# Side-chain swaps in a minibinder against a HEPN domain protein

The target was the SAV-6107-like HEPN domain-containing protein from Pseudonocardiaceae.

Target sequence: MSVPLHFPVPSPRRPDNARTAVPAPRNPQAVSLLAHAMRTLREAEGSTTPADRYSVAYLAAIRASAAVLAMRGRPHRARARPASVWELLVRNAPELREWAAFFAAGSSRRAAVQAGVSRLVDAETADDLVRRTGEFLELVRQIVHGAGR

Starting binder: MTLEELKKLVKAILESDLTVGEKMNIFLQRGLAPMEKLVAASPEDAEELRKLIEEHGKPNEFMRAFMMEALN

Here is the predicted structure of the unmutated complex.
Amino acid sequence: MSVPLHFPVPSPRRPDNARTAVPAPRNPQAVSLLAHAMRTLREAEGSTTPADRYSVAYLAAIRASAAVLAMRGRPHRARARPASVWELLVRNAPELREWAAFFAAGSSRRAAVQAGVSRLVDAETADDLVRRTGEFLELVRQIVHGAGR
Amino acid sequence: MTLEELKKLVKAILESDLTVGEKMNIFLQRGLAPMEKLVAASPEDAEELRKLIEEHGKPNEFMRAFMMEALN
């Protein structure tokens, strides 16, 4: 008896109807932000060092969360303790709370890698982040491109 | 892009009346790569930019949080 380890599962490709004009995106800024996040993840996949791979994959997750905030968020005045991207994500997309917690737990490691402490990340850790970030981006894609409520 | 040019861009984004999505897209297109290069080249310049973002980012916590995360 085996259990699949691939969660969440990416949505199947959906062909566009080639006979009609392509509809305008409902939120073109969020679509653009998500597209950039996806390009950033592809860059991480091509990065040769684990430190670069980790750092760039983490940045892709940050960019994808920006797409969600562009869709759902209303900016507020910063509180006395400024909110992180992940705290803002929880407030504006509670269904992503566990993902926000996952990325928040990696924040100090990402900061150390950015500051040059690259030995904190081995290939297994970097590849795990790439995989997890790909899963996160697929959920964000569903939010950005999902049917309106 | 020089530090002073980047400071001008960041301040213009933060002070604009654009939507948060428009601001994020402009920053991604024009500001992010220079900011990442600045962090790699000069911690002192990165810190100066952090101070600018803290000063001008208070009205828009989304842009403040996103820009600050790119500087980590």
């Amino acid at each position: 008896m085996s259990v699949p380890l691939h969660f969440p599962v990416p949505s199947p490709r959906r062909p566009d109807n080639a006979r009609t004009a392509v509809p305008a995106p409902r939120n073109p800024q969020a679509v653009s932000l998500l597209a950039h996040a996806m390009r950033t993840l592809r860059e991480a996949e091509g990065s040769t060092t684990p430190a670069d791979r980790y750092s760039v994959a983490y940045l892709a997750a940050i960019r994808a969360s920006a797409a969600v905030l562009a869709m759902r968020g209303r900016p507020h005045r910063a509180r006395a303790r400024p909110a992180s991207v992940w705290e803002l994500l929880v407030r504006n997309a509670p269904e992503l709370r566990e993902w926000a917690a996952f990325f928040a737990a990696g924040s100090s490691r990402r900061a150390a890698v950015q500051a040059g402490v690259s030995r904190l990340v081995d290939a297994e850790t970097a590849d795990d982040l790439v995989r997890r970030t790909g899963e996160f981006l697929e959920l964000v894609r569903q939010i950005v491109h999902g049917a309106g409520r | 892009m020089t530090l002073e040019e980047l400071k001008k861009l960041v301040k213009a984004i933060l002070e604009s009346d654009l939507t948060v999505g428009e601001k994020m897209n402009i920053f991604l297109q024009r500001g992010l790569a220079p900011m990442e290069k600045l962090v790699a080249a000069s911690p002192e310049d990165a810190e100066e930019l952090r101070k600018l973002i803290e000063e001008h980012g208070k009205p828009n916590e989304f842009m403040r949080a996103f820009m600050m995360e790119a500087l980590n």

Nothing was measured in a lab: every structure and outcome here was a computed prediction.

## 1. P59G and F62I

Binder Pro59, in a loop, grazed target His76 and Arg77, while binder Phe62, in helix 4, lay against target Leu69, Gly73, Arg74, Pro75 and Leu88. In a word, the pair's predicted binding was better.

Gly59 only brushed His76, and Ile62 kept Leu69 and Gly73. Binder Glu69 gained a salt bridge to target Arg110, and binder Met24 lost target Leu69. A more flexible loop and smaller side chain may have let helix 4 settle, though neither swap was tested alone. This variant became the current lead.

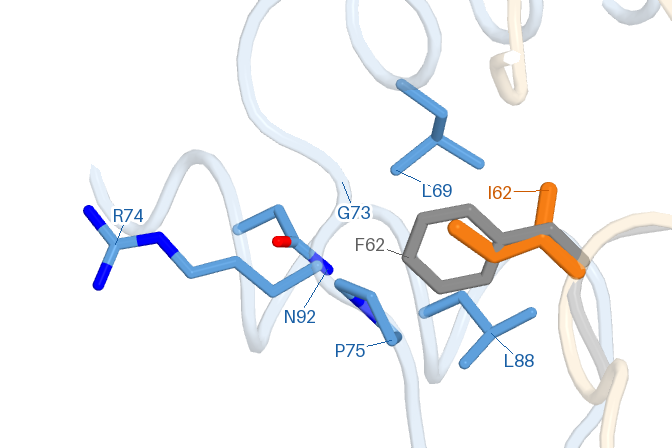
F62I (old side chain gray, new orange), with target residues including Leu69, Gly73 and Pro75 in blue. Throughout, dashed lines are the polar contacts of just the one model drawn; the description keeps to bonds found in a majority of the models.

## 2. G21A and R64Y

Binder Gly21, in helix 2, lightly touched target Gln29, Leu33 and Ala70; binder Arg64, in helix 4, rested on target Pro82. According to the prediction, this variant bound far worse than the current lead.

Ala21 pressed against Gln29 and Ala70, and Tyr64 stayed on Pro82. Binder Glu22 lost Gln29, and binder Asn25 lost its hydrogen bonds to target Gln29 and Ser32. The added methyl may have wedged helix 2 away, although the tyrosine could have contributed.

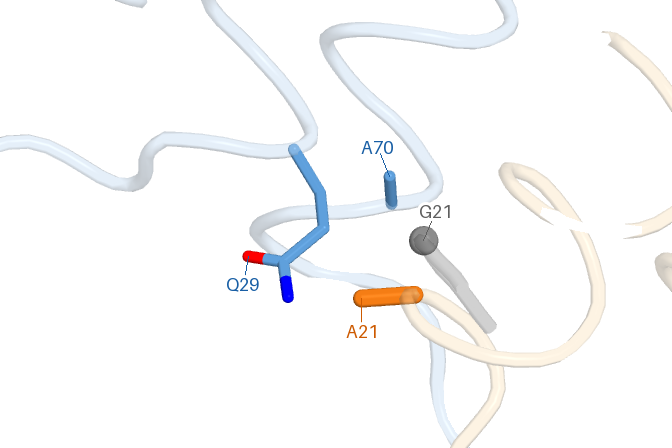
G21A beside target Gln29 and Ala70.

## 3. G57S

Binder Gly57 sat in a loop with no lasting target contact. I'd call G57S neutral for predicted binding. Serine found no steady partner either, which probably explained the indifference, and it was not kept.

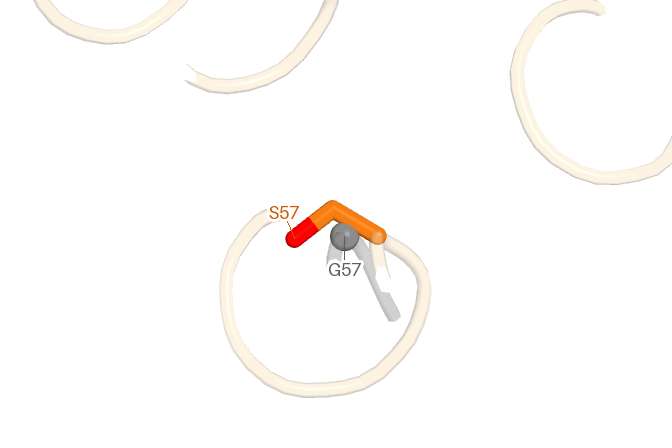
G57S, with no target residue near enough to draw.

## 4. G21S

This swap changed only binder Gly21, which skimmed target Gln29, Leu33 and Ala70. The computed binding outcome, against the current lead, was a loss.

Ser21 contacted Gln29 and hydrogen-bonded to the Ala70 backbone. Binder Glu22 again lost Gln29, and binder Glu69 traded target Arg110 for contact with target Val85. The site seemed too tight for a side chain, even one bringing a hydrogen bond.

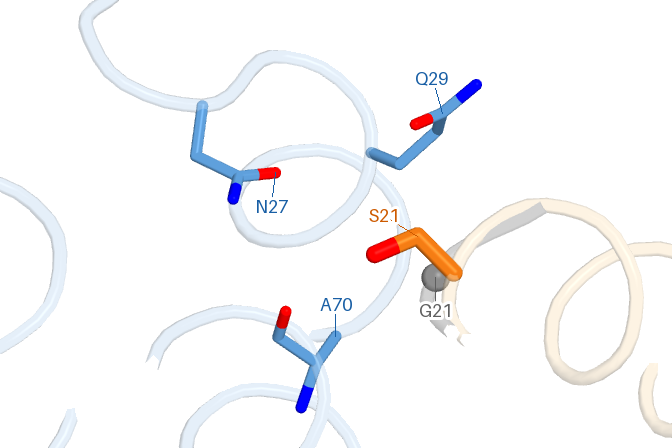
G21S with target Asn27, Gln29 and Ala70.

## 5. M24K

Binder Met24, in helix 2, nestled against target Leu33 and Ala66. For M24K, the predicted binding verdict was strongly unfavorable. The variant could not be placed reliably on the target, plausibly because burying a charge in this nonpolar patch cost too much.

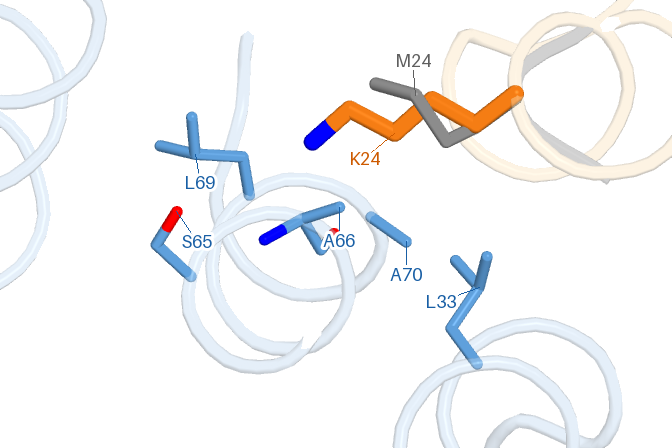
M24K laid onto the earlier design's pose, near target Leu33, Ala66 and Leu69.

## 6. M24V

Valine replaced the same binder methionine, which lay on target Leu33 and Ala66. Summed up in a word, the predicted effect was neutral.

Val24 scarcely reached either residue. Binder Leu32 picked up target Leu59, binder Leu28 lost target Leu33, and binder Glu69 lost its salt bridge. Staying nonpolar apparently mattered more than matching methionine's length. The current lead kept Met24.

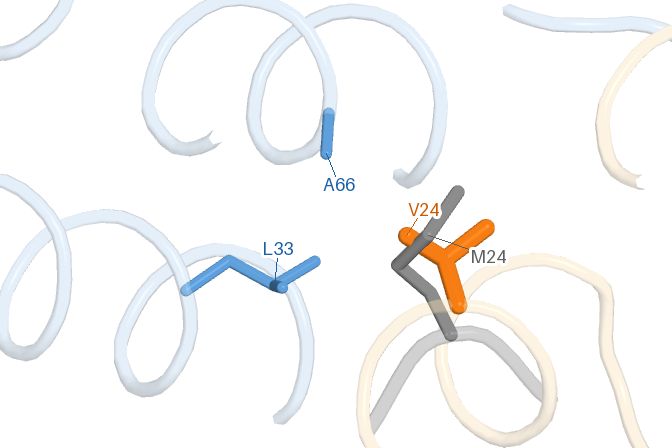
M24V facing target Leu33 and Ala66.

## 7. N25W

Binder Asn25, in helix 2, hydrogen-bonded to the target's Ser32 and Gln29 backbone and leaned on its Leu33. The prediction had N25W binding far worse than the current lead.

Trp25 merely rested against Ser32. The bulky ring probably could not reproduce the geometry of a small amide able to both donate and accept hydrogen bonds.

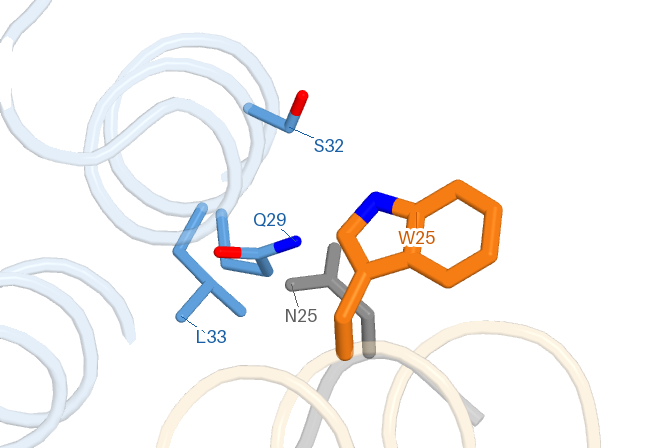
N25W with target Gln29, Ser32 and Leu33.

## 8. E22K and F66V

Binder Glu22, in helix 2, touched target Gln29; binder Phe66, in helix 4, covered target Ile62, Ala66, Leu69 and Val85. I'd call this pair a loser for predicted binding.

Lys22 still touched Gln29, but Val66 reached only Val85, and binder Glu69 lost its salt bridge. An underfilled hydrophobic patch was the likely cause, though the charge reversal was not tested separately.

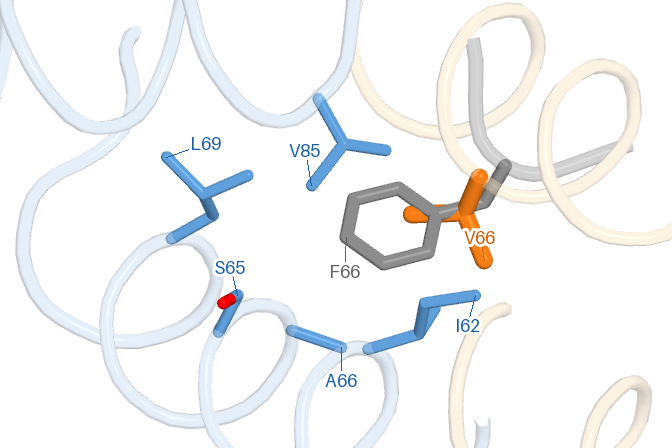
F66V among target Ile62, Ala66, Leu69 and Val85.

## 9. K58I and R64L

Binder Lys58, in the loop, brushed target Arg77, and binder Arg64 lay on target Pro82. Relative to the current lead, the modelled binding outcome was a wash.

Neither new residue held a steady contact, and binder Glu69 lost its bridge to target Arg110. All these contacts therefore seemed dispensable. Neither swap was carried forward.

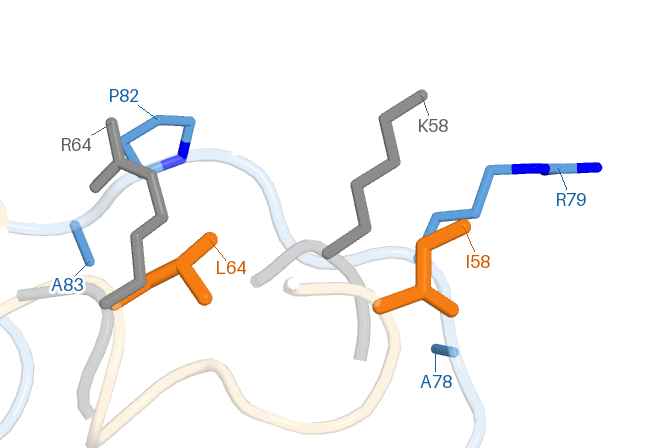
R64L and K58I near target Ala78, Arg79, Pro82 and Ala83.

## 10. R64K and F66V

Binder Arg64 met target Pro82, and binder Phe66 spanned the target's Ile62, Ala66, Leu69 and Val85. For this pair, the computed binding verdict was heavily unfavorable.

Lys64 only grazed Pro82, Val66 kept just Val85, and binder Glu69 lost its salt bridge. New contacts from binder Leu32, Glu36 and Ala65 to target Leu59, Arg110 and Ser84, respectively, did not compensate. Both variants containing F66V had fallen behind, implicating the missing ring without isolating it.

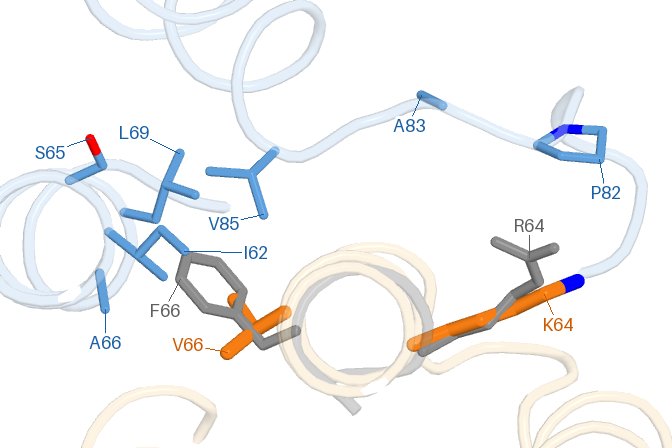
F66V and R64K with target Ile62, Leu69, Pro82 and Val85.

## 11. K58T and F66R

Binder Lys58 made glancing contact with target Arg77, while binder Phe66 filled the hydrophobic patch around target Val85. My word for the pair's predicted binding would be worse, by a wide margin.

No dependable bound arrangement emerged. Since position 58 had tolerated isoleucine, arginine's charge in the nonpolar patch was the likelier culprit.

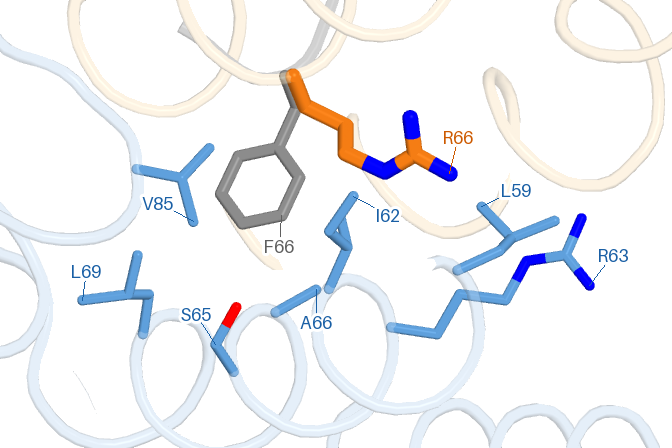
F66R laid onto the earlier design's pose, near target Ile62, Ala66, Leu69 and Val85.

## 12. R64M

Binder Arg64, resting on target Pro82, was swapped alone. By the prediction, R64M bound about as well as the current lead. Methionine kept the Pro82 contact, suggesting that the positive charge added little. Arg64 stayed in place.

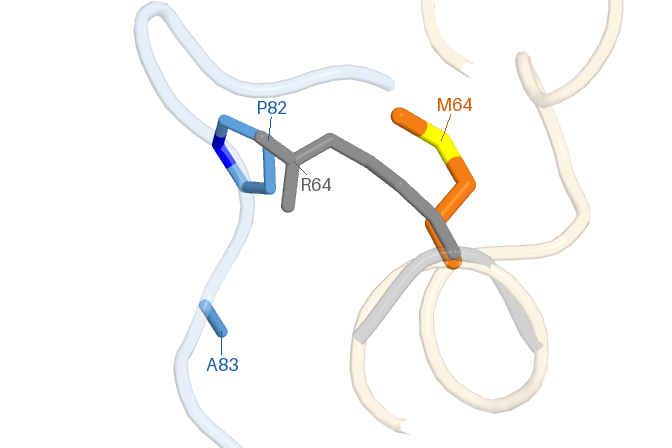
R64M beside target Pro82 and Ala83.

## 13. K58R and A65S

Binder Lys58 skimmed target Arg77, and binder Ala65, in helix 4, sat against target Val85. I'd call the pair a heavy loser for modelled binding.

Arg58 made a backbone-to-backbone hydrogen bond with target Ala78. Ser65 kept Val85 and hydrogen-bonded to the target's Ala83 backbone, while binder Glu69 exchanged target Arg110 for Val85. These contacts did not explain so large a drop. Burying a hydroxyl may have been costly, but neither swap was isolated.

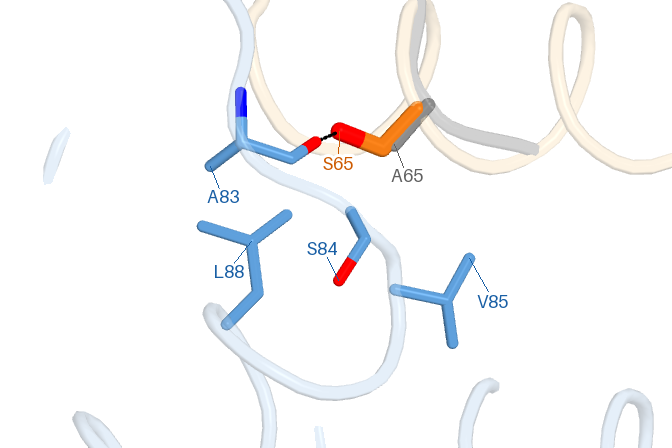
A65S with target Ala83, Ser84, Val85 and Leu88.

## 14. E61S

Binder Glu61, in helix 4, lay along target Leu88 and formed a salt bridge with target Arg91. Compared with the current lead, the expected binding outcome was a loss.

Ser61 instead touched and hydrogen-bonded to target His76. The short, neutral side chain apparently could not make up for glutamate's reach and charge.

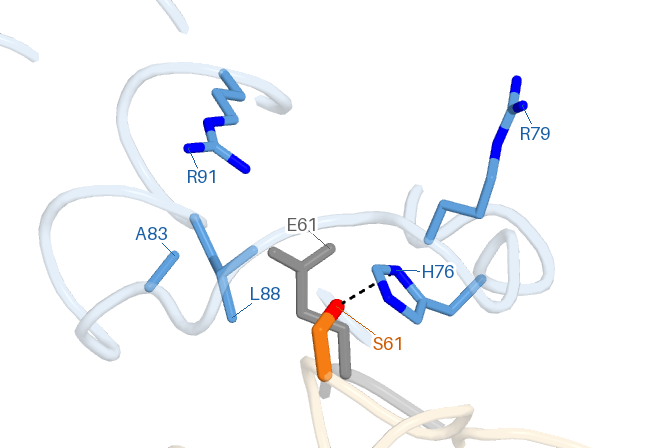
E61S near target His76, Leu88 and Arg91.

## 15. E69G

Binder Glu69, in helix 4, contacted target Ile62 and paired with target Arg110. Looking at E69G, the predicted binding verdict was sharply unfavorable.

The binder's position became uncertain. Other variants had shed the salt bridge harmlessly, so lost packing on Ile62 or glycine's tendency to weaken helices seemed more plausible causes.

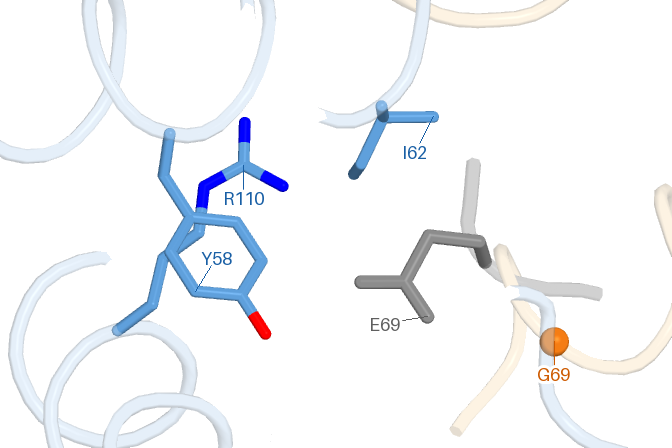
E69G with target Tyr58, Ile62 and Arg110.

## 16. V20M

Binder Val20, in helix 2, touched target Ala70. Put in one word, predicted binding with V20M was better.

Met20 reached target Pro75 instead. Binder Asn60 also settled on Pro75 and formed a backbone-to-backbone hydrogen bond with target His76, while binder Glu36 replaced Glu69 as the partner of target Arg110. The longer side chain may have helped secure the target's loop. V20M joined the current lead.

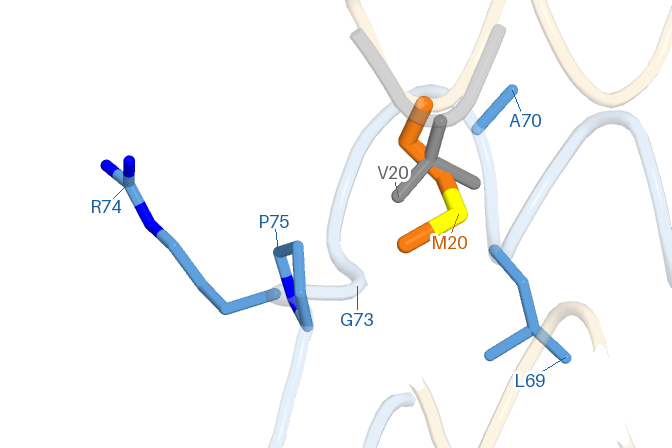
V20M near target Ala70, Gly73, Arg74 and Pro75.

## 17. M24L

Binder Met24 still lay against target Leu33 and Ala66. According to the prediction, M24L bound better than the current lead.

Leu24 fitted against target Ala66, Leu69 and Ala70, and the backbone of binder Leu28 gained a hydrogen bond to target Arg63. Binder Asn60 lost its bond to target His76, and binder Glu69 lost a contact with target Val85. Leucine, branched and longer than valine, probably matched the patch more closely. The swap was kept.

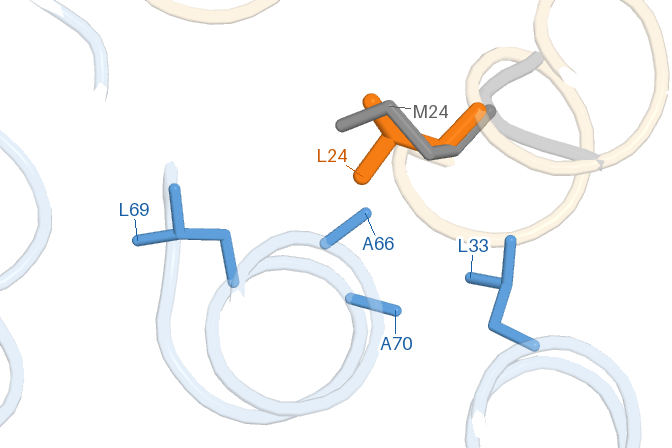
M24L among target Leu33, Ala66, Leu69 and Ala70.

## 18. F66K

Binder Phe66 still covered target Ile62, Ala66, Leu69 and Val85. I'd call F66K a major loser for predicted binding. No trustworthy placement emerged. This single swap supported what the paired ones had suggested: the patch suited a large nonpolar side chain and rejected a positive charge.

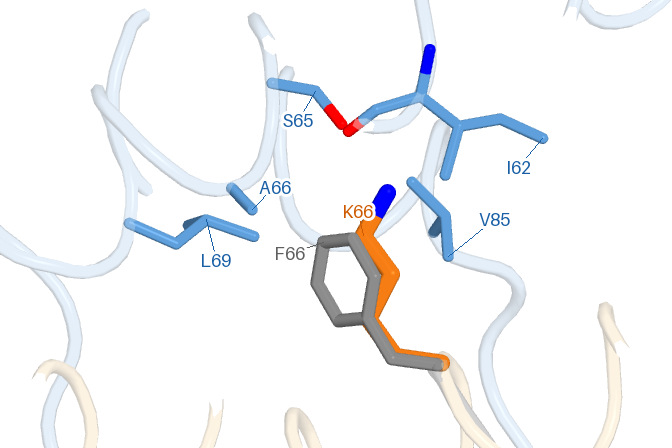
F66K laid onto the earlier design's pose, near target Ile62, Ala66, Leu69 and Val85.

## The best design and what the predictions favored

Variant 17 ranked highest, carrying V20M, M24L, P59G and F62I. It was predicted to bind far better than the start, with a confidently modelled interface.

Final binder: MTLEELKKLVKAILESDLTMGEKLNIFLQRGLAPMEKLVAASPEDAEELRKLIEEHGKGNEIMRAFMMEALN

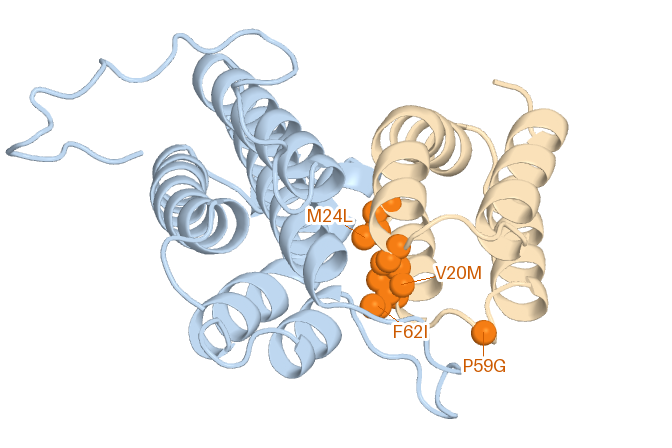
The final complex, with the target pale blue, the binder pale orange and side chains that differ from the start as orange spheres.

The predictions favored nonpolar coverage of the target's Ile62, Ala66, Leu69, Ala70 and Val85, using a large ring at binder position 66 and leucine at 24. Methionine at binder position 20 extended that coverage to the target's loop at Arg74 and Pro75. Binder Gly59 and Ile62 were favored as a pair.

Around this core, they favored glycine at the tight binder position 21, asparagine at 25 for hydrogen bonds to target Gln29 and Ser32, glutamate at 61 facing target Arg91, and glutamate over glycine at 69. Binder positions 57, 58 and 64 tolerated some swaps, while Ala65 looked safer left alone, on the evidence of one paired change.

The predictions argued against positive charge at binder positions 24 or 66, added bulk at 21 or 25, shortening either of those glutamates, and probably a small side chain at 66.